# Mutating a minibinder against a Methylobacterium histidine kinase

The target is a histidine kinase from Methylobacterium, possibly a single domain of it.

Target sequence: MKHDPVSAFDNDNILEDIPLSSYQMLKLVEERGGIGFWSLTIATCGLWGSPGFYRMTGLPSSADLRGLFHRLIHPDDEDAQSDLWDLLRSGYAVDREFRIIRPDQTVRWVALKTEVVLGPDARPARVDGIVLDTTAAHEARQIVEWMQGRQAGVLRAIAAATWSAHPAGEIEMAAGWGHLTGQSAAEMAGAGWLDALHPDDRQAATAAWQAARTTGAPYRAEYRIRGADGQYRRFSGRGAPQADPDGAVREWFGLVLAMVDDPRDAVTDAAIGPLIRGARAVIGWSIQDLAAASGVSGSSVRRMEEFGESPRPRIRQAVRQAFEGAGIRFVAAGADQVAIEIDLGRFPRGYNNR

Starting minibinder: RRERRRRIRREVREAMRELIELIEEYIRNGGADGEDGEETAEEIFERFRRFMRLLDRLAEEGEEELAEQALERFAEIFEELQRR

Co-folded model of the target and the binder:
Amino acid sequence: MKHDPVSAFDNDNILEDIPLSSYQMLKLVEERGGIGFWSLTIATCGLWGSPGFYRMTGLPSSADLRGLFHRLIHPDDEDAQSDLWDLLRSGYAVDREFRIIRPDQTVRWVALKTEVVLGPDARPARVDGIVLDTTAAHEARQIVEWMQGRQAGVLRAIAAATWSAHPAGEIEMAAGWGHLTGQSAAEMAGAGWLDALHPDDRQAATAAWQAARTTGAPYRAEYRIRGADGQYRRFSGRGAPQADPDGAVREWFGLVLAMVDDPRDAVTDAAIGPLIRGARAVIGWSIQDLAAASGVSGSSVRRMEEFGESPRPRIRQAVRQAFEGAGIRFVAAGADQVAIEIDLGRFPRGYNNR
Amino acid sequence: RRERRRRIRREVREAMRELIELIEEYIRNGGADGEDGEETAEEIFERFRRFMRLLDRLAEEGEEELAEQALERFAEIFEELQRR
Repeated sequence: MKHDPVSAFDNDNILEDIPLSSYQMLKLVEERGGIGFWSLTIATCGLWGSPGFYRMTGLPSSADLRGLFHRLIHPDDEDAQSDLWDLLRSGYAVDREFRIIRPDQTVRWVALKTEVVLGPDARPARVDGIVLDTTAAHEARQIVEWMQGRQAGVLRAIAAATWSAHPAGEIEMAAGWGHLTGQSAAEMAGAGWLDALHPDDRQAATAAWQAARTTGAPYRAEYRIRGADGQYRRFSGRGAPQADPDGAVREWFGLVLAMVDDPRDAVTDAAIGPLIRGARAVIGWSIQDLAAASGVSGSSVRRMEEFGESPRPRIRQAVRQAFEGAGIRFVAAGADQVAIEIDLGRFPRGYNNR
Repeated sequence: RRERRRRIRREVREAMRELIELIEEYIRNGGADGEDGEETAEEIFERFRRFMRLLDRLAEEGEEELAEQALERFAEIFEELQRR
């Protein structure tokens, strides 16, 4: 149905004329594009929000936003956004990007665009806005910074695998893949790495790569990988393009990261000592930062890192819980292997060194 | 007055359609990270602002309930298509 005739002018219910195909397209917004619409009545803090707004913020649809909006902002971003409400009340358009913490404790990067609508008294009465999920863009920047920065060697050691790709070519699995899957270099060459994926996941993984190549958007896929022990486990494939100054994509870098499918599969009492230094480096923590976050002495942290010893279970749990709060979880990656799951959305941007 | 209300209703429907089409383009092109994502997001916001102003005009013409229904229909499209 391309265009309705003029007869719609006599229809008191304009909602019946909206094309049905548009419903299917709006379904895709929440899965990939991440956009929410909202309107706030200033006097009452009454909120109207689209489904995308509530999904992005994690708020229930009945939420009263009076006093809640500023509490969603990530603590590290609160200072930079302290003038946000005053600007909106004064009738200024706002175009800001910052992190939020959703009620389930997940972190998202959002870009906020607003306009203030004046009431009859020429004072601000309402704020209309959109919110965009920009988490994938920040994850992509983080992957590139990791692969080019001082942390690259550590991340290669603790990710399940790394990969790269020429923009016109196929994904090339590299460090870690052969150990994870048992494939020889010859077996994993070209498209051979797909043979280690569960058959039901191969088409989706291929489609995800083709979509990323076409759009330039970050690569993200979830799939089951058959380990050297023959058991399938879930992993997340992540990739980011590196562009030339002209904007042309030169190369893709990527990671294969473990996922926890079942909380009972999480490694809660593993010997995590050798991984602690790498995990700290990922999130930019000193020994003292980890000690503060976990309530464990700096000397105990140092001993765990240097000697690989298993301290008392309570100390191991405290350290693990501190990392989990920062977006790092230690998981089984094979029969005798431990890897990390990383929430890439928690990392700060690397440009404009404050 | 009656003719003014009919014209505004038509403009609301057209604004909603245009907004939906831009959202489709945004998703198809990779959202915020796509080649033209920022430009498309700015245009989406501009169309949303126009849609909201048309709803204000509809309310000023005595059609407050229809304006509320149009906003809820826009939101309902997301909700119906987003259910899992």

All structures and binding outcomes here are computed predictions, not measurements.

## R6G

With R6G, the binder is predicted to hold the target about as tightly as the starting sequence, our initial working design. Neither arginine nor glycine makes a lasting target contact from this spot on helix 1, which probably explains the indifference. The mutation is not kept.

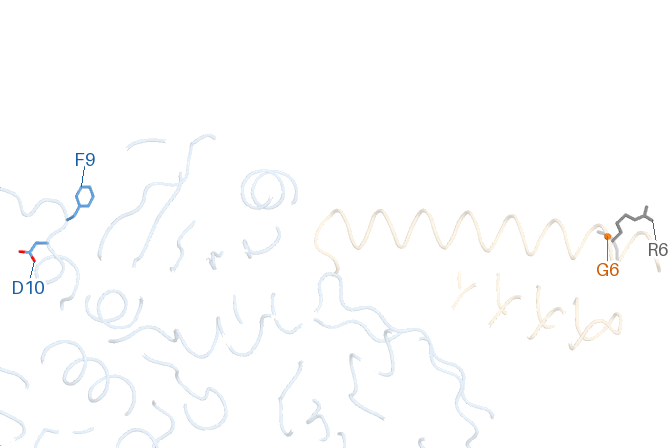
R6G near target F9 and D10, with the old side chain in gray, the new one in orange and target residues in blue. Here and below, any dashes link polar atoms that lie close in one sampled model; some don't hold up in repeat predictions, and the text doesn't count them.

## R53M

The R53M variant is expected to bind about as well as the working design. On helix 2, methionine gives up the arginine's salt bridge to target E115 and finds no steady replacement. That bridge seems dispensable, perhaps because binder R49 also pairs with E115. R53 stays.

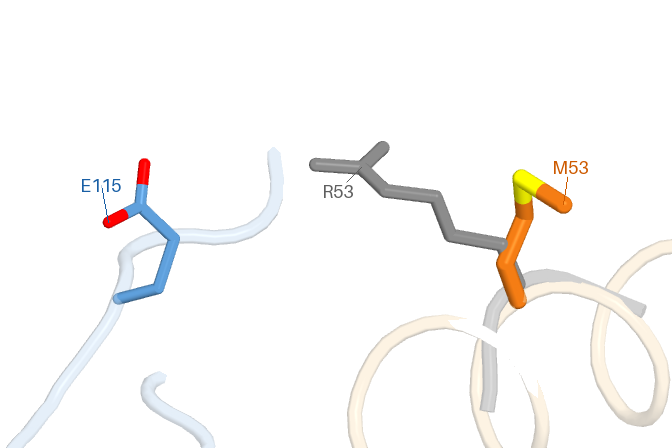
R53M beside target E115.

## R6Y+N29Q

Carrying R6Y+N29Q, the binder forms a modelled interaction that roughly matches the working design's. Tyrosine at position 6 engages the target no more than arginine does, and glutamine loses only N29's glancing touch on target T215. Both helix 1 positions look peripheral, and neither mutation is retained.

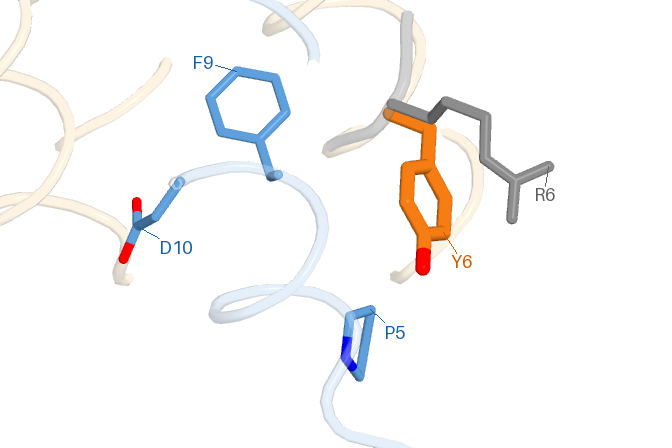
R6Y near target P5, F9 and D10.

## E24F+L71T

With E24F+L71T, predicted binding is weaker. In the working design, E24 on helix 1 lies against target M25, and L71 on helix 3 against target W48. The variant cannot be placed reliably on the target. Small, polar threonine may cover a tryptophan less well than leucine, but either mutation could be responsible, and both are dropped.

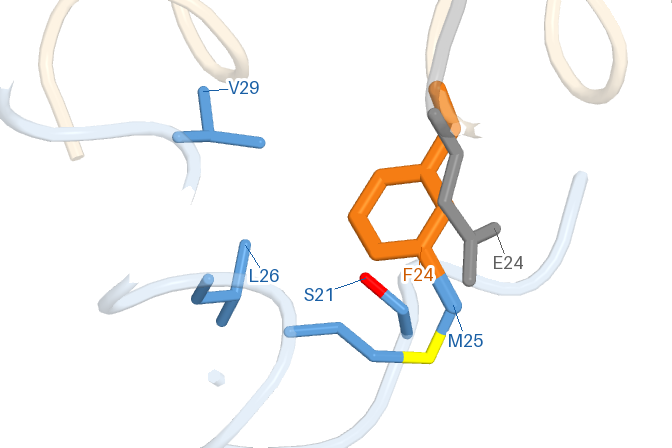
E24F with target S21, M25, L26 and V29.

## M52N

The M52N variant is predicted to bind far less tightly than the working design. M52 reaches from helix 2 to rest against target D128; with asparagine, the model finds no convincing binding mode. My inference is that this position needs a long side chain, and that polarity alone cannot make up for lost reach. M52N is discarded.

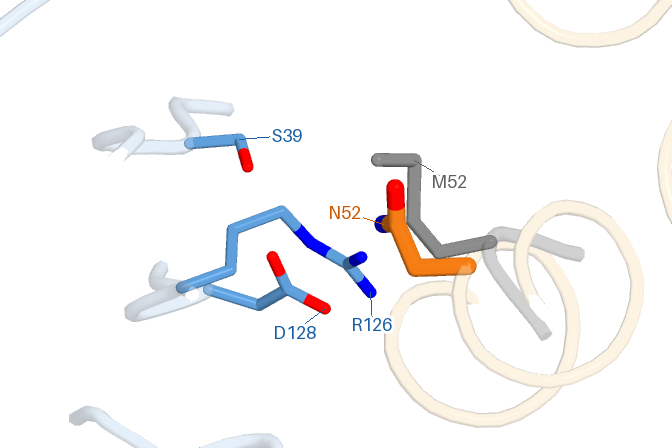
M52N with target S39, R126 and D128.

## E79R

Carrying E79R, the binder has about the same computed affinity as the working design. Glutamate and arginine both lean from helix 3 onto target P51. In this pose the contact probably depends on the side chain's aliphatic stem, leaving the charge unimportant. E79 stays.

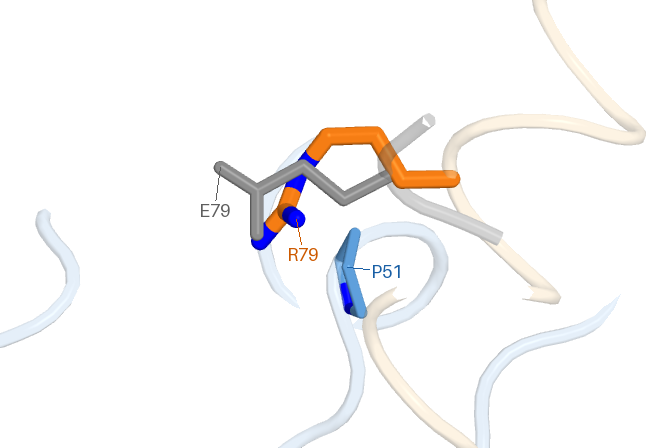
E79R beside target P51.

## F45Y

With F45Y, predicted binding falls sharply. F45 extends from helix 2 onto the target's β-sheet, against K113, T114, E115, G129 and I130. Tyrosine adds only a hydroxyl, yet no trustworthy pose remains. The site probably lacks either room or a hydrogen-bond partner for that group, so phenylalanine is retained.

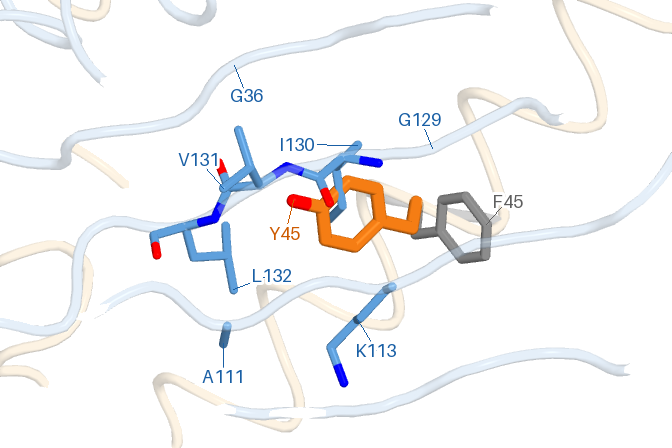
F45Y laid onto the working design's pose, with target G36, A111, K113, G129, I130, V131 and L132.

## D56I

The D56I variant is expected to bind much more weakly than the working design. D56, on helix 2, forms a salt bridge with target R126. Isoleucine cannot, and the variant's placement becomes uncertain. Unlike the bridge from R53, this one seems important, although a β-branched residue could also disturb the helix. D56 stays.

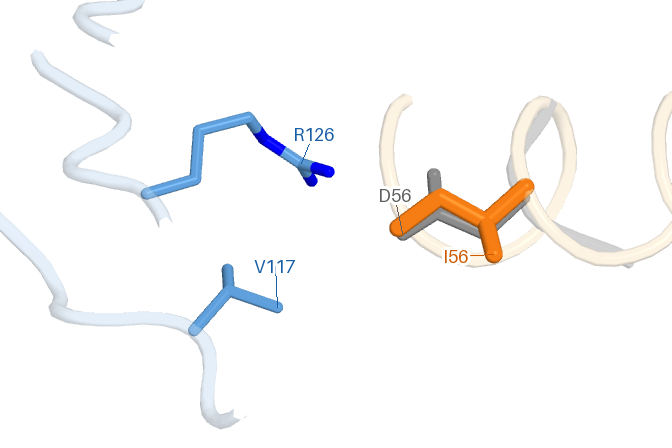
D56I laid onto the working design's pose, with target V117 and R126.

## L19K

Carrying L19K, the binder forms a far weaker predicted interaction. L19 on helix 1 only grazes target F37, too slight a contact to explain why the variant has no reliable pose. Lysine may put a charge where the binder's core meets this aromatic surface. The mutation is dropped.

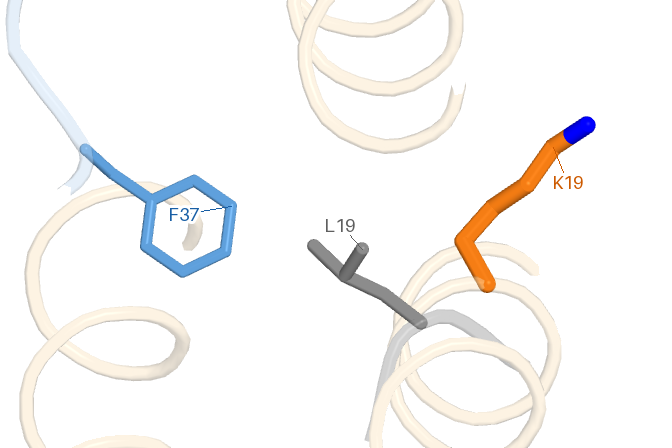
L19K laid onto the working design's pose, beside target F37.

## F78V

With F78V, the binder is predicted to grip the target far more tightly. On helix 3, phenylalanine touches target L26, F37 and P51, whereas valine touches only F37, and the binder settles into a different position.

Binder Q82 gains a hydrogen bond to the backbone of target I35, while binder I27, F48 and I77 lose contact with target V29, W48 and Y23, respectively. The bulky ring may have been propping the binder out of a better fit. This variant becomes the working design.

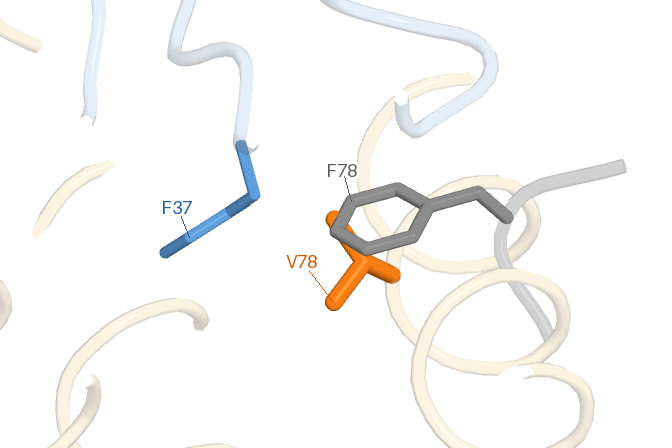
F78V beside target F37, with the old binder laid onto the new pose.

## A32M

The A32M variant is predicted to bind about as tightly as the F78V working design. From the loop after helix 1, alanine touches target T134, and methionine extends that contact to L132. The extra packing may be offset by the cost of ordering a flexible side chain. A32 stays.

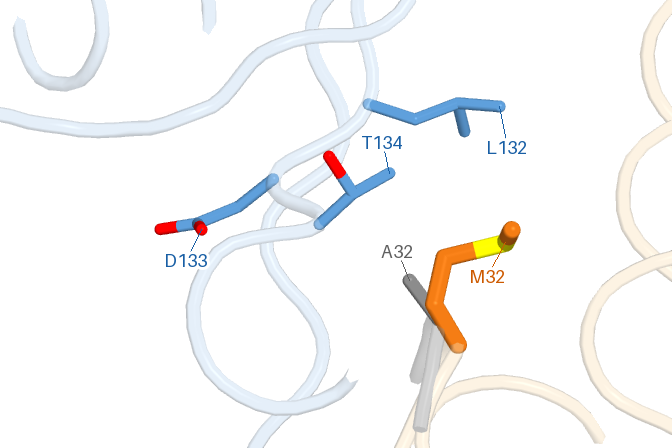
A32M with target L132, D133 and T134, the old binder laid onto the new pose.

## Y26W+E42D

Carrying Y26W+E42D, the binder forms a stronger modelled interaction than the working design. On helix 1, Y26 only brushes target G34, I35 and L132, while the broader tryptophan sits against G33, I35 and L132. On helix 2, aspartate preserves glutamate's salt bridge to target K113.

Binder F45 also gains contact with target D128, though binder D33 and I44 lose target A136 and I35, respectively. Better hydrophobic coverage by tryptophan is plausible, but neither mutation is tested alone. Both are carried forward.

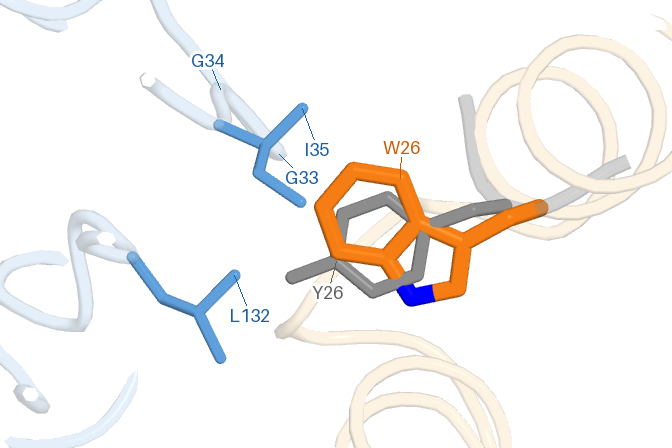
Y26W with target G33, G34, I35 and L132, the old binder laid onto the new pose.

## M52R

With M52R, predicted binding is tighter than the working design's. Where methionine merely rests against target D128, arginine forms a salt bridge with it and a hydrogen bond to target S39. These apparently outweigh the nearby positive charge of target R126. Unlike asparagine, arginine keeps methionine's reach while offering a complementary charge. M52R joins the working design.

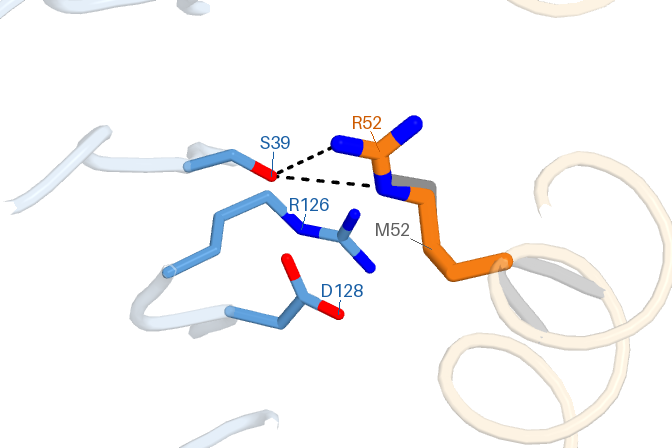
M52R with target S39, R126 and D128, the old binder laid onto the new pose.

## Q82K

The Q82K variant is expected to bind far less tightly than the working design. Near the end of helix 3, Q82 nestles against target I35 and hydrogen-bonds to its backbone. With lysine, no dependable pose emerges. An amide can both donate and accept hydrogen bonds, whereas lysine only donates and is costly to bury, which may explain the loss. Q82 stays.

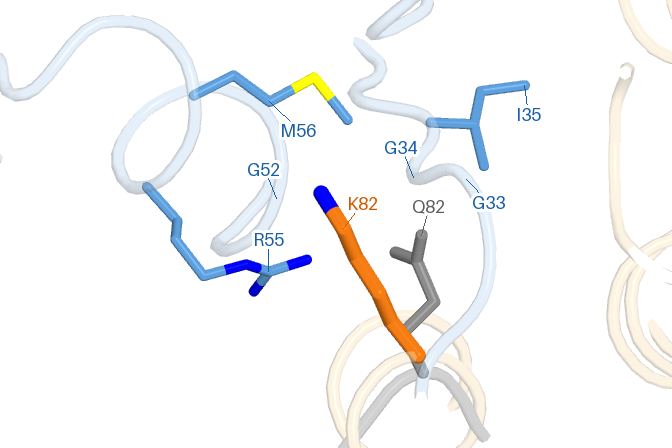
Q82K laid onto the working design's pose, with target G33, G34, I35, G52, R55 and M56.

## D33A+F48W

Carrying D33A+F48W, the binder forms a weaker predicted interaction than the working design. In the loop, alanine keeps D33's contact with target P218 and adds A136 and A137. On helix 2, tryptophan keeps F48's contact with target F37, reaches target W48 and I130, and hydrogen-bonds to the G129 backbone.

These gains do not explain the decline. Binder F45 loses contact with target D128, hinting that the larger ring crowds its neighbor, but the mutations are not separated here. Neither is kept.

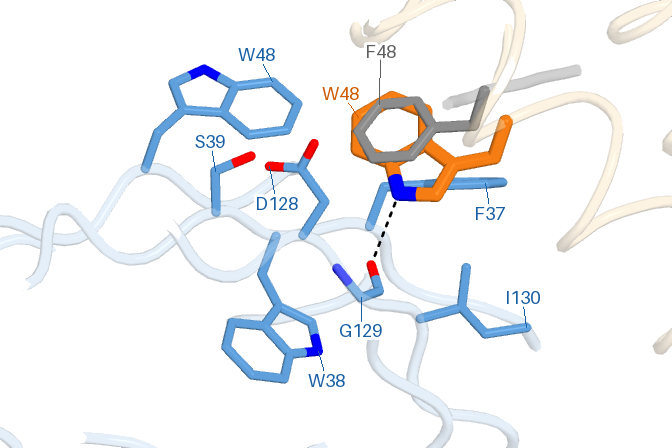
Binder F48W with target F37, W38, S39, W48, D128, G129 and I130.

## D33A+E79D

With D33A+E79D, computed binding is about the same as the working design's. Alanine again touches target A136, A137 and P218. In the shifted pose, E79 contacts target P51 and forms a salt bridge with R55, and aspartate preserves both. Tolerance of D33A here points toward F48W as the previous variant's problem, without proving it. The working design is unchanged.

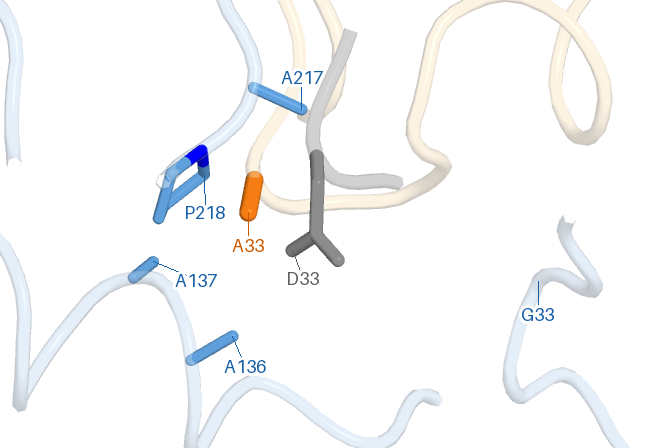
D33A with target G33, A136, A137, A217 and P218.

## What this target wants from a binder

The best design carries Y26W+E42D+M52R+F78V. It has a confidently modelled interface and is predicted to bind far more tightly than the starting sequence.

Final sequence: RRERRRRIRREVREAMRELIELIEEWIRNGGADGEDGEETADEIFERFRRFRRLLDRLAEEGEEELAEQALERFAEIVEELQRR

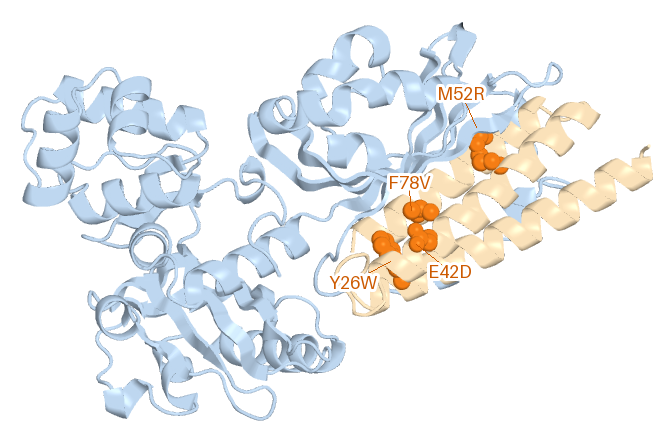
The final complex, with the target in pale blue, the binder in pale orange and side chains that differ from the start as orange spheres.

The predictions favor hydrophobic cover over target F37, supplied by binder I23, I44, F48, F74 and a compact V78. Binder F45 fits the neighboring sheet, W26 covers target I35 and L132, and L71 meets target W48.

Around that core, they favor matched polar partners: a long, positive R52 for target D128 and S39, an acidic D56 for R126, and the Q82 amide for the I35 backbone. Binder D42, R49 and E79 pair with target K113, E115 and R55, respectively. Binder positions 6, 29, 32, 53 and 79 tolerate the substitutions tried.

The predictions argue against a hydroxyl on binder F45, lysine at 19 or 82, asparagine at 52, isoleucine at 56 and a bulky ring at 78. They also disfavor E24F+L71T and D33A+F48W as pairs. On this surface, fit appears to matter more than added contact.